# Fitting a nanobody to a helical face of a Nitrospirota SAF domain-containing protein

A largely nonpolar helical surface poses a problem of fit: its glycines and alanines offer little to grip, while the charged residues around them need polar partners or access to water. Such was the site on this target, a SAF domain-containing protein from Nitrospirota. All structures and outcomes here were computed by structure prediction, and nothing was measured in the laboratory.

Target: MSRSCWLPFVLLTIMSWVPPVWGDDDQVFFAVVSAVPKDKMGIPAKVLAEGAVSDLKLIPGDTVAGNPVWRTLEVCHALRIEGAKTAEGVKVLSARVLDASMLPMALQGYAGDCLIKKALEIAPLAD

Starting nanobody: QVQLVESGGGPVEAGGSLRLSCAASGRTSSIYAMAWFRQAPGKEREFLSVLNLAGGSTSIADSVKGRFTMSRDPAKITVYLQMNGLKPEDTAVYYCAALSYVSGDYLYLGGTKIDWGQGTQVTVSS

This is the structural model for those sequences.
């Protein structure tokens, strides 16, 4: 194994070191919060990634701890997220609550289903 | 404000069919779902069906599954309840409901406002 193989690996680690280069790999994600655990360390959500919606966890990054959006997350919140997909889910660097009508169409149905379930739990209903 | 107008109720013989309609007007841009309920005399209001306007998915109460079907007009905010195999116990006032995002600043986007129609009477004779 030649020492020239190290140079591409070192360049990848340098790129991950620089926040603006890491920010070039940062993606915009749209999500609907599925649950809010008490500790808020891994928020289950429906996340649109690579043209498909999947169940992923939103994991707070260092810049999110003081964010009012993160402290006040509720089930069914529609989010625009800047972050990176990881093995654990999506590492969140910033988040903003959206009106659900501003979500991509692939997620609007999930947002509506979430709110229907939440609203029916609030109103007395017969099943 | 949202205004809901139900129509299509009336008398019908047992085993018959009716199609209820509900048209929404006014501030409809925040409506994400439409639902049907009914209330028989002396009983609590009963959920029947809900339709998600964004995906077209429906949910229907077990008590009417197989007999009642909910649908929408794709061109407007109007929903229908097709009621087949009607029985005298289906006699009730049928209500349309609109479920809207709670508006204001976006800090409260997790809530729902429910607007109700005035209802339409369905009377099933034996």

Numbering is sequential along each chain, not by an antibody scheme. Mutations are always in the binder, and each variant was compared with the template, the best design up to that point.

## N52S/G110A/T112D

In CDR2, N52 hydrogen-bonded to target D113 and the G109 backbone. In CDR3, the G110 backbone bonded to target K118, and T112 lay against target A119. The calculation strongly disfavored the variant, which had no reliable pose. Serine may have been too short for asparagine's bonds, or aspartate too polar beside alanine.

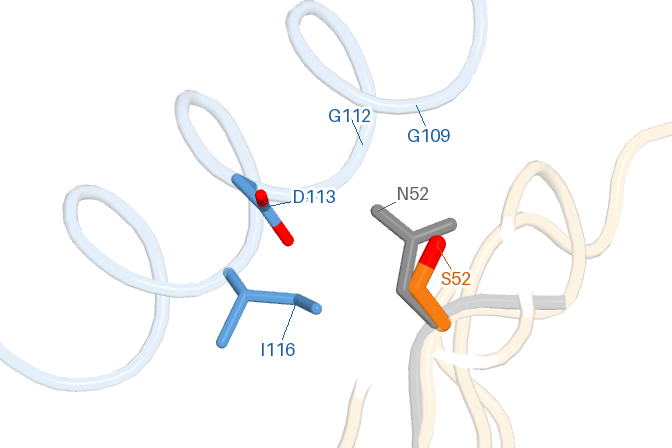
N52S overlaid on the earlier pose near target G109 and D113, with the old side chain gray, the new orange and the target blue. These views use one predicted model apiece and draw its polar contacts as dashes; only those that persist from model to model count as bonds in the text.

## Y32F/A54F/Y106R

Y32 in CDR1 covered target G112, L115 and I116 and bonded to the L115 backbone. A54 in CDR2 met target Q108, while Y106 in CDR3 grazed target V97. This set was favored and became the template. In a shifted pose, F32 retained target L115 and I116, F54 spread over target A100, S101, Q108 and G112, and R106 brushed target D99. The new ring at 54 plausibly filled space left by small target residues.

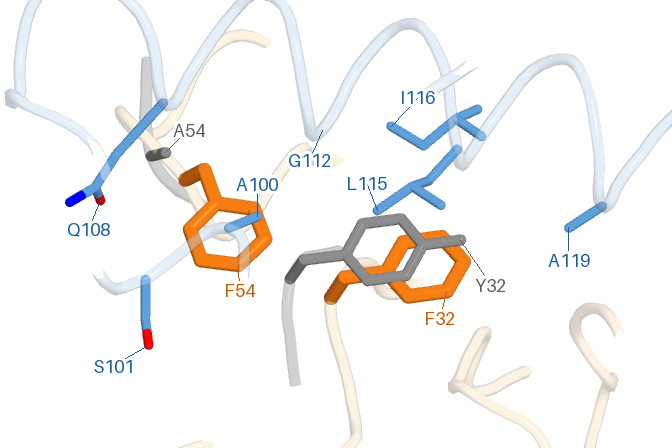
Y32F and A54F with target A100, Q108, G112, L115 and I116.

## S57Y/L107I/Y108K

S57 in CDR2 skimmed target D113. In CDR3, L107 rested on target V97, and Y108 on target H77 and L115. The combination was disfavored. Y57 reached target D113 and I116, but I107 lost steady contact and K108 only grazed target E74 and H77. The shift in pose also drew F54 off target A100 and S101, perhaps outweighing the gains.

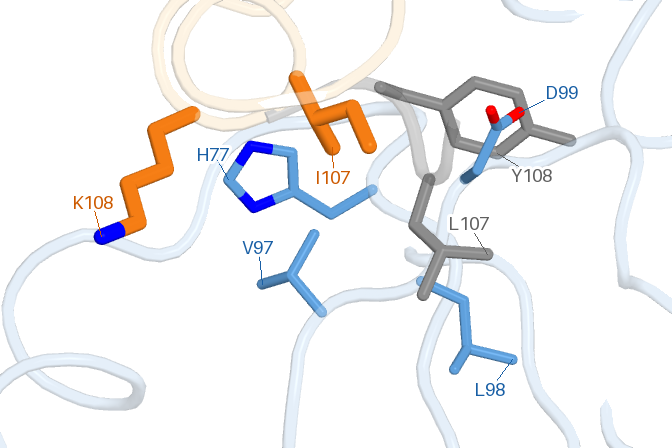
Y108K and L107I near target H77 and V97, with the old binder overlaid on the new pose.

## G55S/T58V/L99P/T112V

G55 and T58 in CDR2 had no steady contacts. L99 in CDR3 touched target I116, A119 and L120, and T112 touched target A119. The calculation favored these mutations, and all were carried forward. S55 brushed target G109, V58 remained uninvolved and P99 kept only target A119. V112 added target K118, whose hydrocarbon stem may suit valine better than threonine. Binder Y101 also gained a hydrogen bond to target D99.

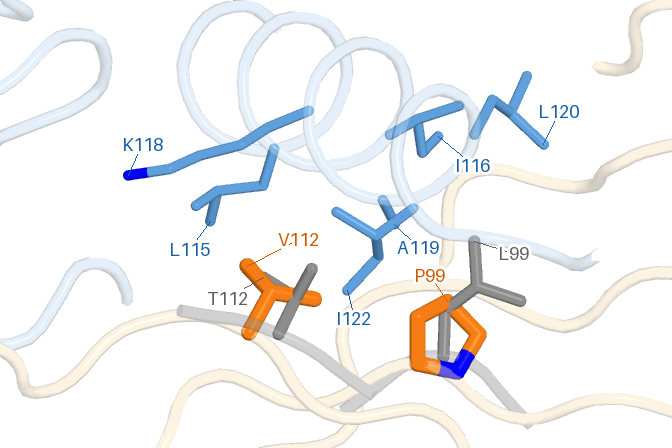
T112V and L99P with target I116, K118, A119 and L120.

## L107G/Y108G

In the new template, L107 only grazed target V97, and Y108 had no steady partner. The calculation was essentially indifferent to their removal, so the template stayed. Both glycines skimmed target H77, and binder Y101 lost its hydrogen bond. These side chains apparently contributed little at this stage.

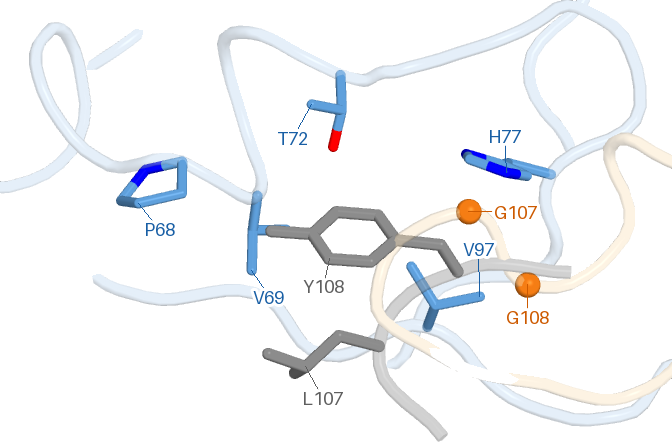
Y108G and L107G near target H77 and V97.

## A33N/F54I/Y101I

A33 in CDR1 sat against target I116, F54 covered the patch around target G112, and Y101 in CDR3 contacted target D99 and A100. The variant was heavily disfavored and could not be placed with confidence. Asparagine may have crowded target I116, or isoleucine may have substituted poorly for the flat ring at 54.

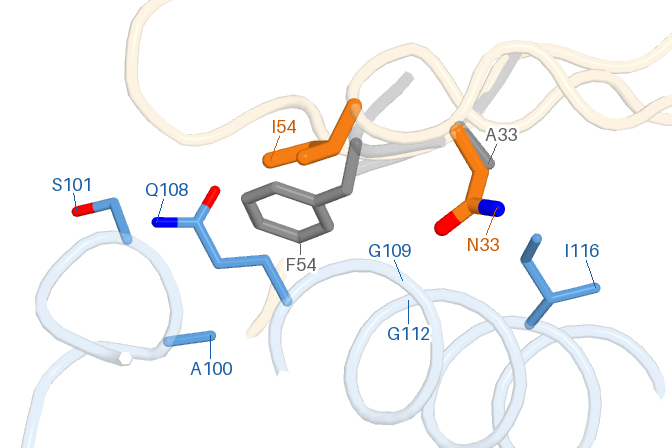
F54I and A33N overlaid on the earlier pose near target Q108, G112 and I116.

## F32Y/A33H/N52L

F32 lay against target L115, I116 and A119. A33 and N52 both met target I116, with N52 also supplying hydrogen bonds. Again the calculation strongly disfavored the change and gave no dependable pose. Tyrosine had been accommodated in the starting design, so suspicion fell more on histidine's bulk and leucine's inability to bond to target D113.

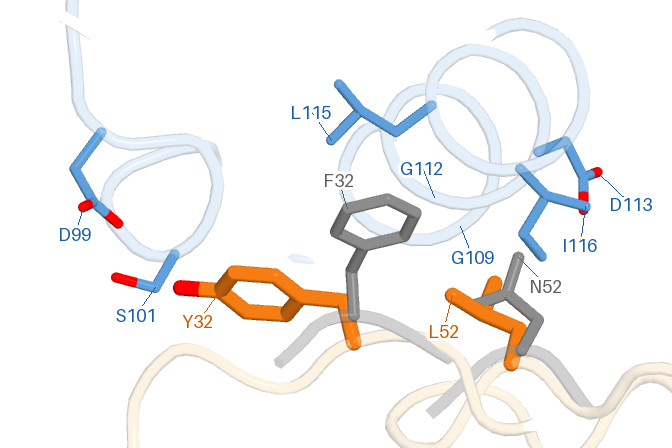
F32Y and N52L overlaid on the earlier pose near target D113, L115 and I116.

## F32Y/F54G/D105S/Y108E

F32 and F54 both covered the target helix, whereas D105 and Y108 in CDR3 lacked steady contacts. This set was disfavored by a wide margin. The binder shifted, G54 only skimmed target Q108 and G109, and Y32 moved to target A100 and Q108, perhaps into the vacated space. S105 and E108 found no partners, and a new salt bridge from binder R27 to target D99 did not compensate.

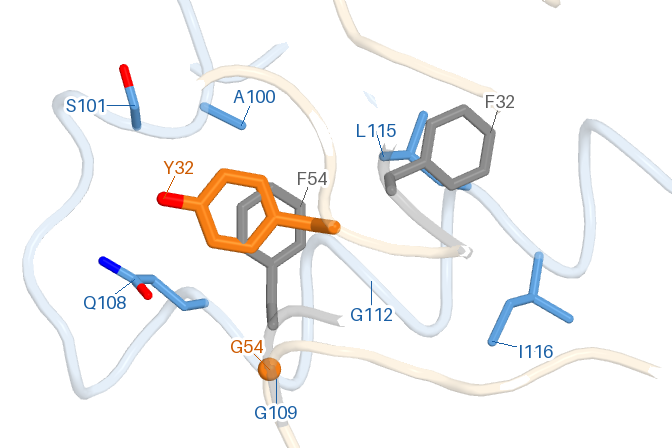
F32Y and F54G with target A100, Q108, L115 and I116.

## F32L/F54L/Y101R

Leucines replaced both rings on the helix, and arginine replaced the tyrosine bonded to target D99. The calculation strongly disfavored the result. R101 formed a salt bridge with target D99, but in the altered pose L32 retained only target L115, and L54 only target Q108. Hydrophobicity without the rings' breadth was apparently insufficient.

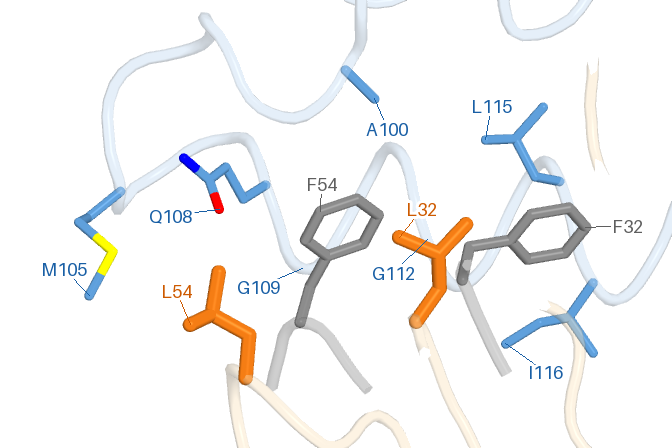
F54L and F32L with target Q108, G112 and L115.

## F32Y/F54G/Y108E/V112T

Changes to the two helix-facing rings and the unengaged Y108 were combined with reversion of V112, which touched target K118 and A119. The variant was sharply disfavored, and its pose was uncertain. Loss of nonpolar coverage at several points was a plausible cause.

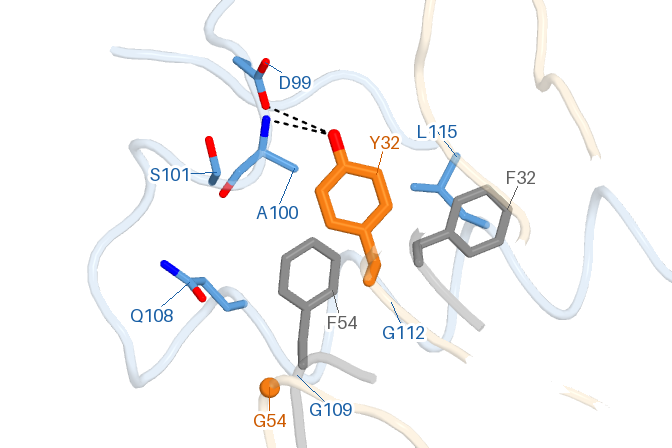
F32Y and F54G near target A100, Q108, G112 and L115.

## S29F/Y101G

S29 in CDR1 made no steady contact, while Y101 touched target A100 and bonded to target D99. The pair was favored by the calculation and became the template. F29 merely brushed target D99, and G101 had no steady partner. However, binder R106 now lay against target D99 and bonded to target S101, and binder L109 met target V97. Removing the tyrosine may have made room for the arginine.

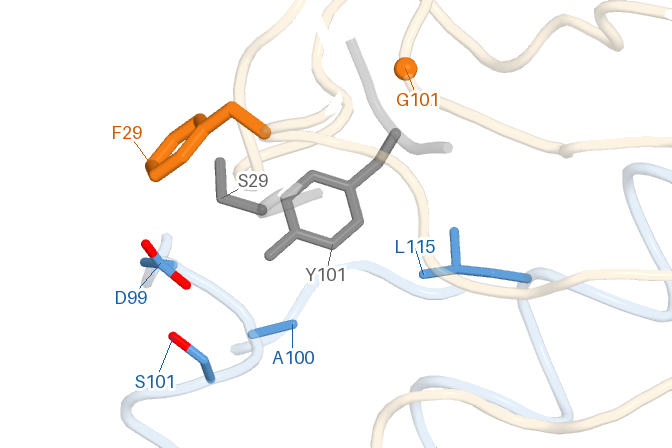
Y101G and S29F with target D99, A100 and S101.

## F32I/A33L/L107V

F32 and A33 flanked target I116, and L107 now lay along target V97, L98 and D99. The calculation came out strongly against this variant, leaving no trustworthy pose. Although all the replacements were nonpolar, their shapes probably fitted poorly, particularly leucine in an alanine-sized space.

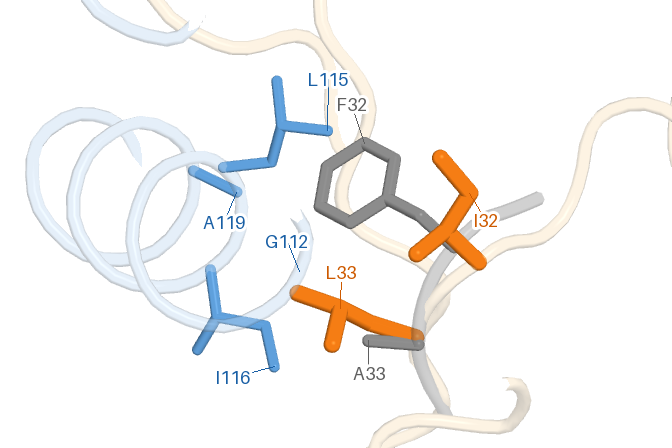
F32I and A33L overlaid on the earlier pose near target L115, I116 and A119.

## S55G/V112A

S55 grazed target G109, and V112 touched target K118 and A119. Shrinking both was strongly disfavored. G55 lost its contact, A112 retained only target A119, and binder R106 loosened from target D99 and S101. The local losses seemed small for such an effect, which may have reflected a wider loop rearrangement.

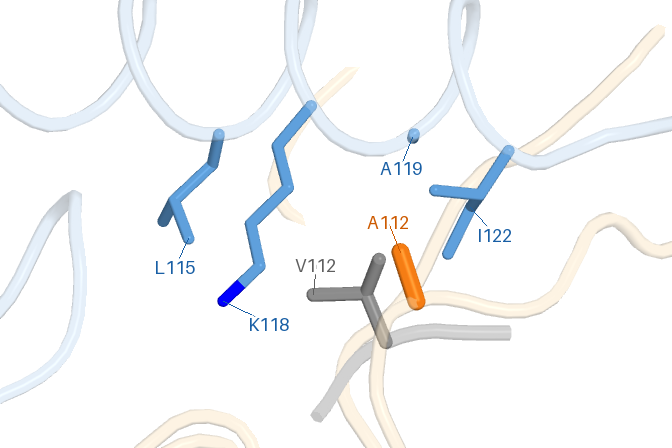
V112A with target K118 and A119.

## V112W/I114L

Beside V112 in CDR3, I114 contacted target A119, I122 and A123. This pair, too, was heavily disfavored. W112 added target L115 and I122, but L114 kept only target A123, and binder F37, Y108 and L109 lost contacts. Tryptophan may have gained surface by displacing its neighbors.

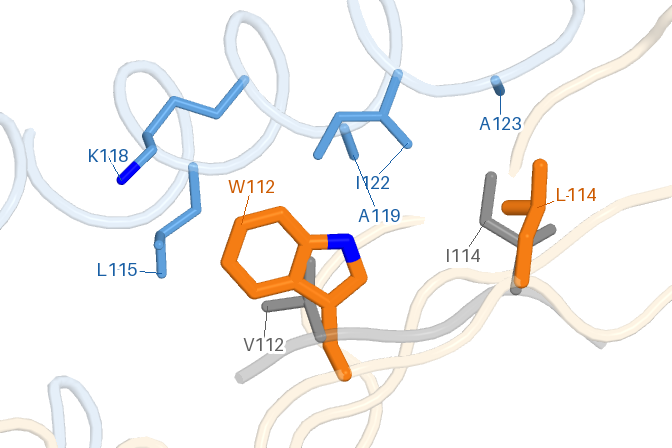
V112W and I114L near target K118, A119, I122 and A123, with the old binder overlaid on the new pose.

## F29S/F54G/P99F/Y108E

F29 brushed target D99, F54 covered its patch, P99 met target A119, and Y108 now touched target L115. The calculation disfavored the set by a large margin. The S29 backbone bonded to target S101 and F99 added target L120, but G54 and E108 contributed little, and the shifted pose loosened binder R106. Every variant lacking the template's F54 had fared badly, although none tested it alone.

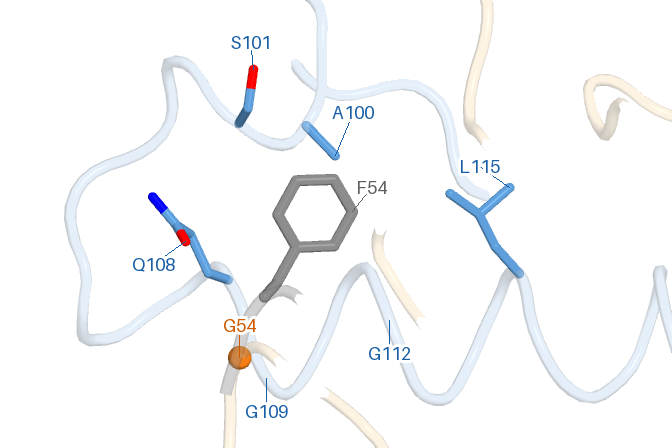
F54G with target A100, S101, Q108 and G112.

## V50S/R106S

V50 in CDR2 rested against target I116. R106 formed a salt bridge with target D99 and hydrogen bonds to target S101 and the A100 backbone. The double substitution was strongly disfavored. S50 only grazed target I116, and S106 target D99. Serine presumably offered neither valine's nonpolar surface nor arginine's reach and charge.

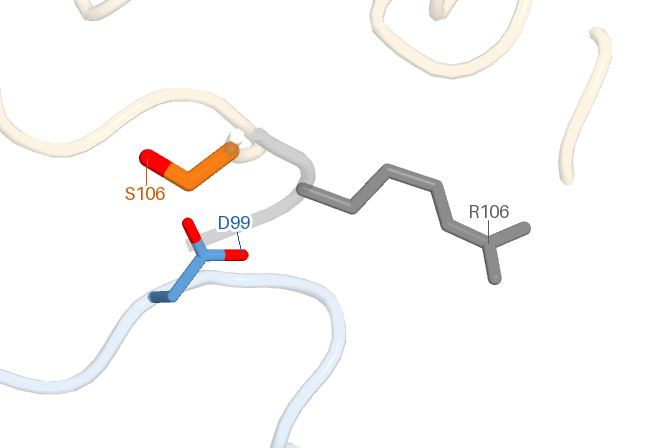
R106S near target D99, with the old binder overlaid on the new pose.

## What the predictions favor at this site

The best design was the template that arose from S29F/Y101G. It also carried Y32F, A54F, G55S, T58V, L99P, Y106R and T112V, had a confidently predicted interface, and was greatly favored over the start.

Final nanobody: QVQLVESGGGPVEAGGSLRLSCAASGRTFSIFAMAWFRQAPGKEREFLSVLNLFSGSVSIADSVKGRFTMSRDPAKITVYLQMNGLKPEDTAVYYCAAPSGVSGDRLYLGGVKIDWGQGTQVTVSS

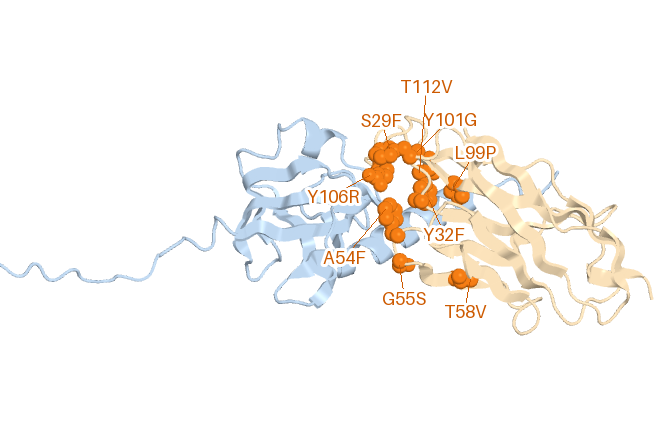
The final complex, with the target pale blue, the binder pale orange and side chains that differ from the start as orange spheres.

Because mutations always came in groups, individual preferences remained inferences. The predictions favored binder phenylalanines at 32, over target L115, I116 and A119, and at 54, over target A100, S101, Q108 and G112. Around target I116, they favored a small A33, a nonpolar V50, and N52 bonding to target D113 and the G109 backbone. Farther along the helix, the medium-sized, branched V112 and I114 covered target K118, A119, I122 and A123, supported by binder P99 and framework F37 and F47. At the polar edge, binder R106 paired with target D99 and S101, with glycine at binder position 101 apparently leaving it room.

The changes to avoid were replacing either ring with a smaller side chain, enlarging binder position 33, removing the polar groups of N52 or R106, and making binder position 112 much smaller or larger. A new salt bridge or extra contact did not improve the prediction when this core fit was lost.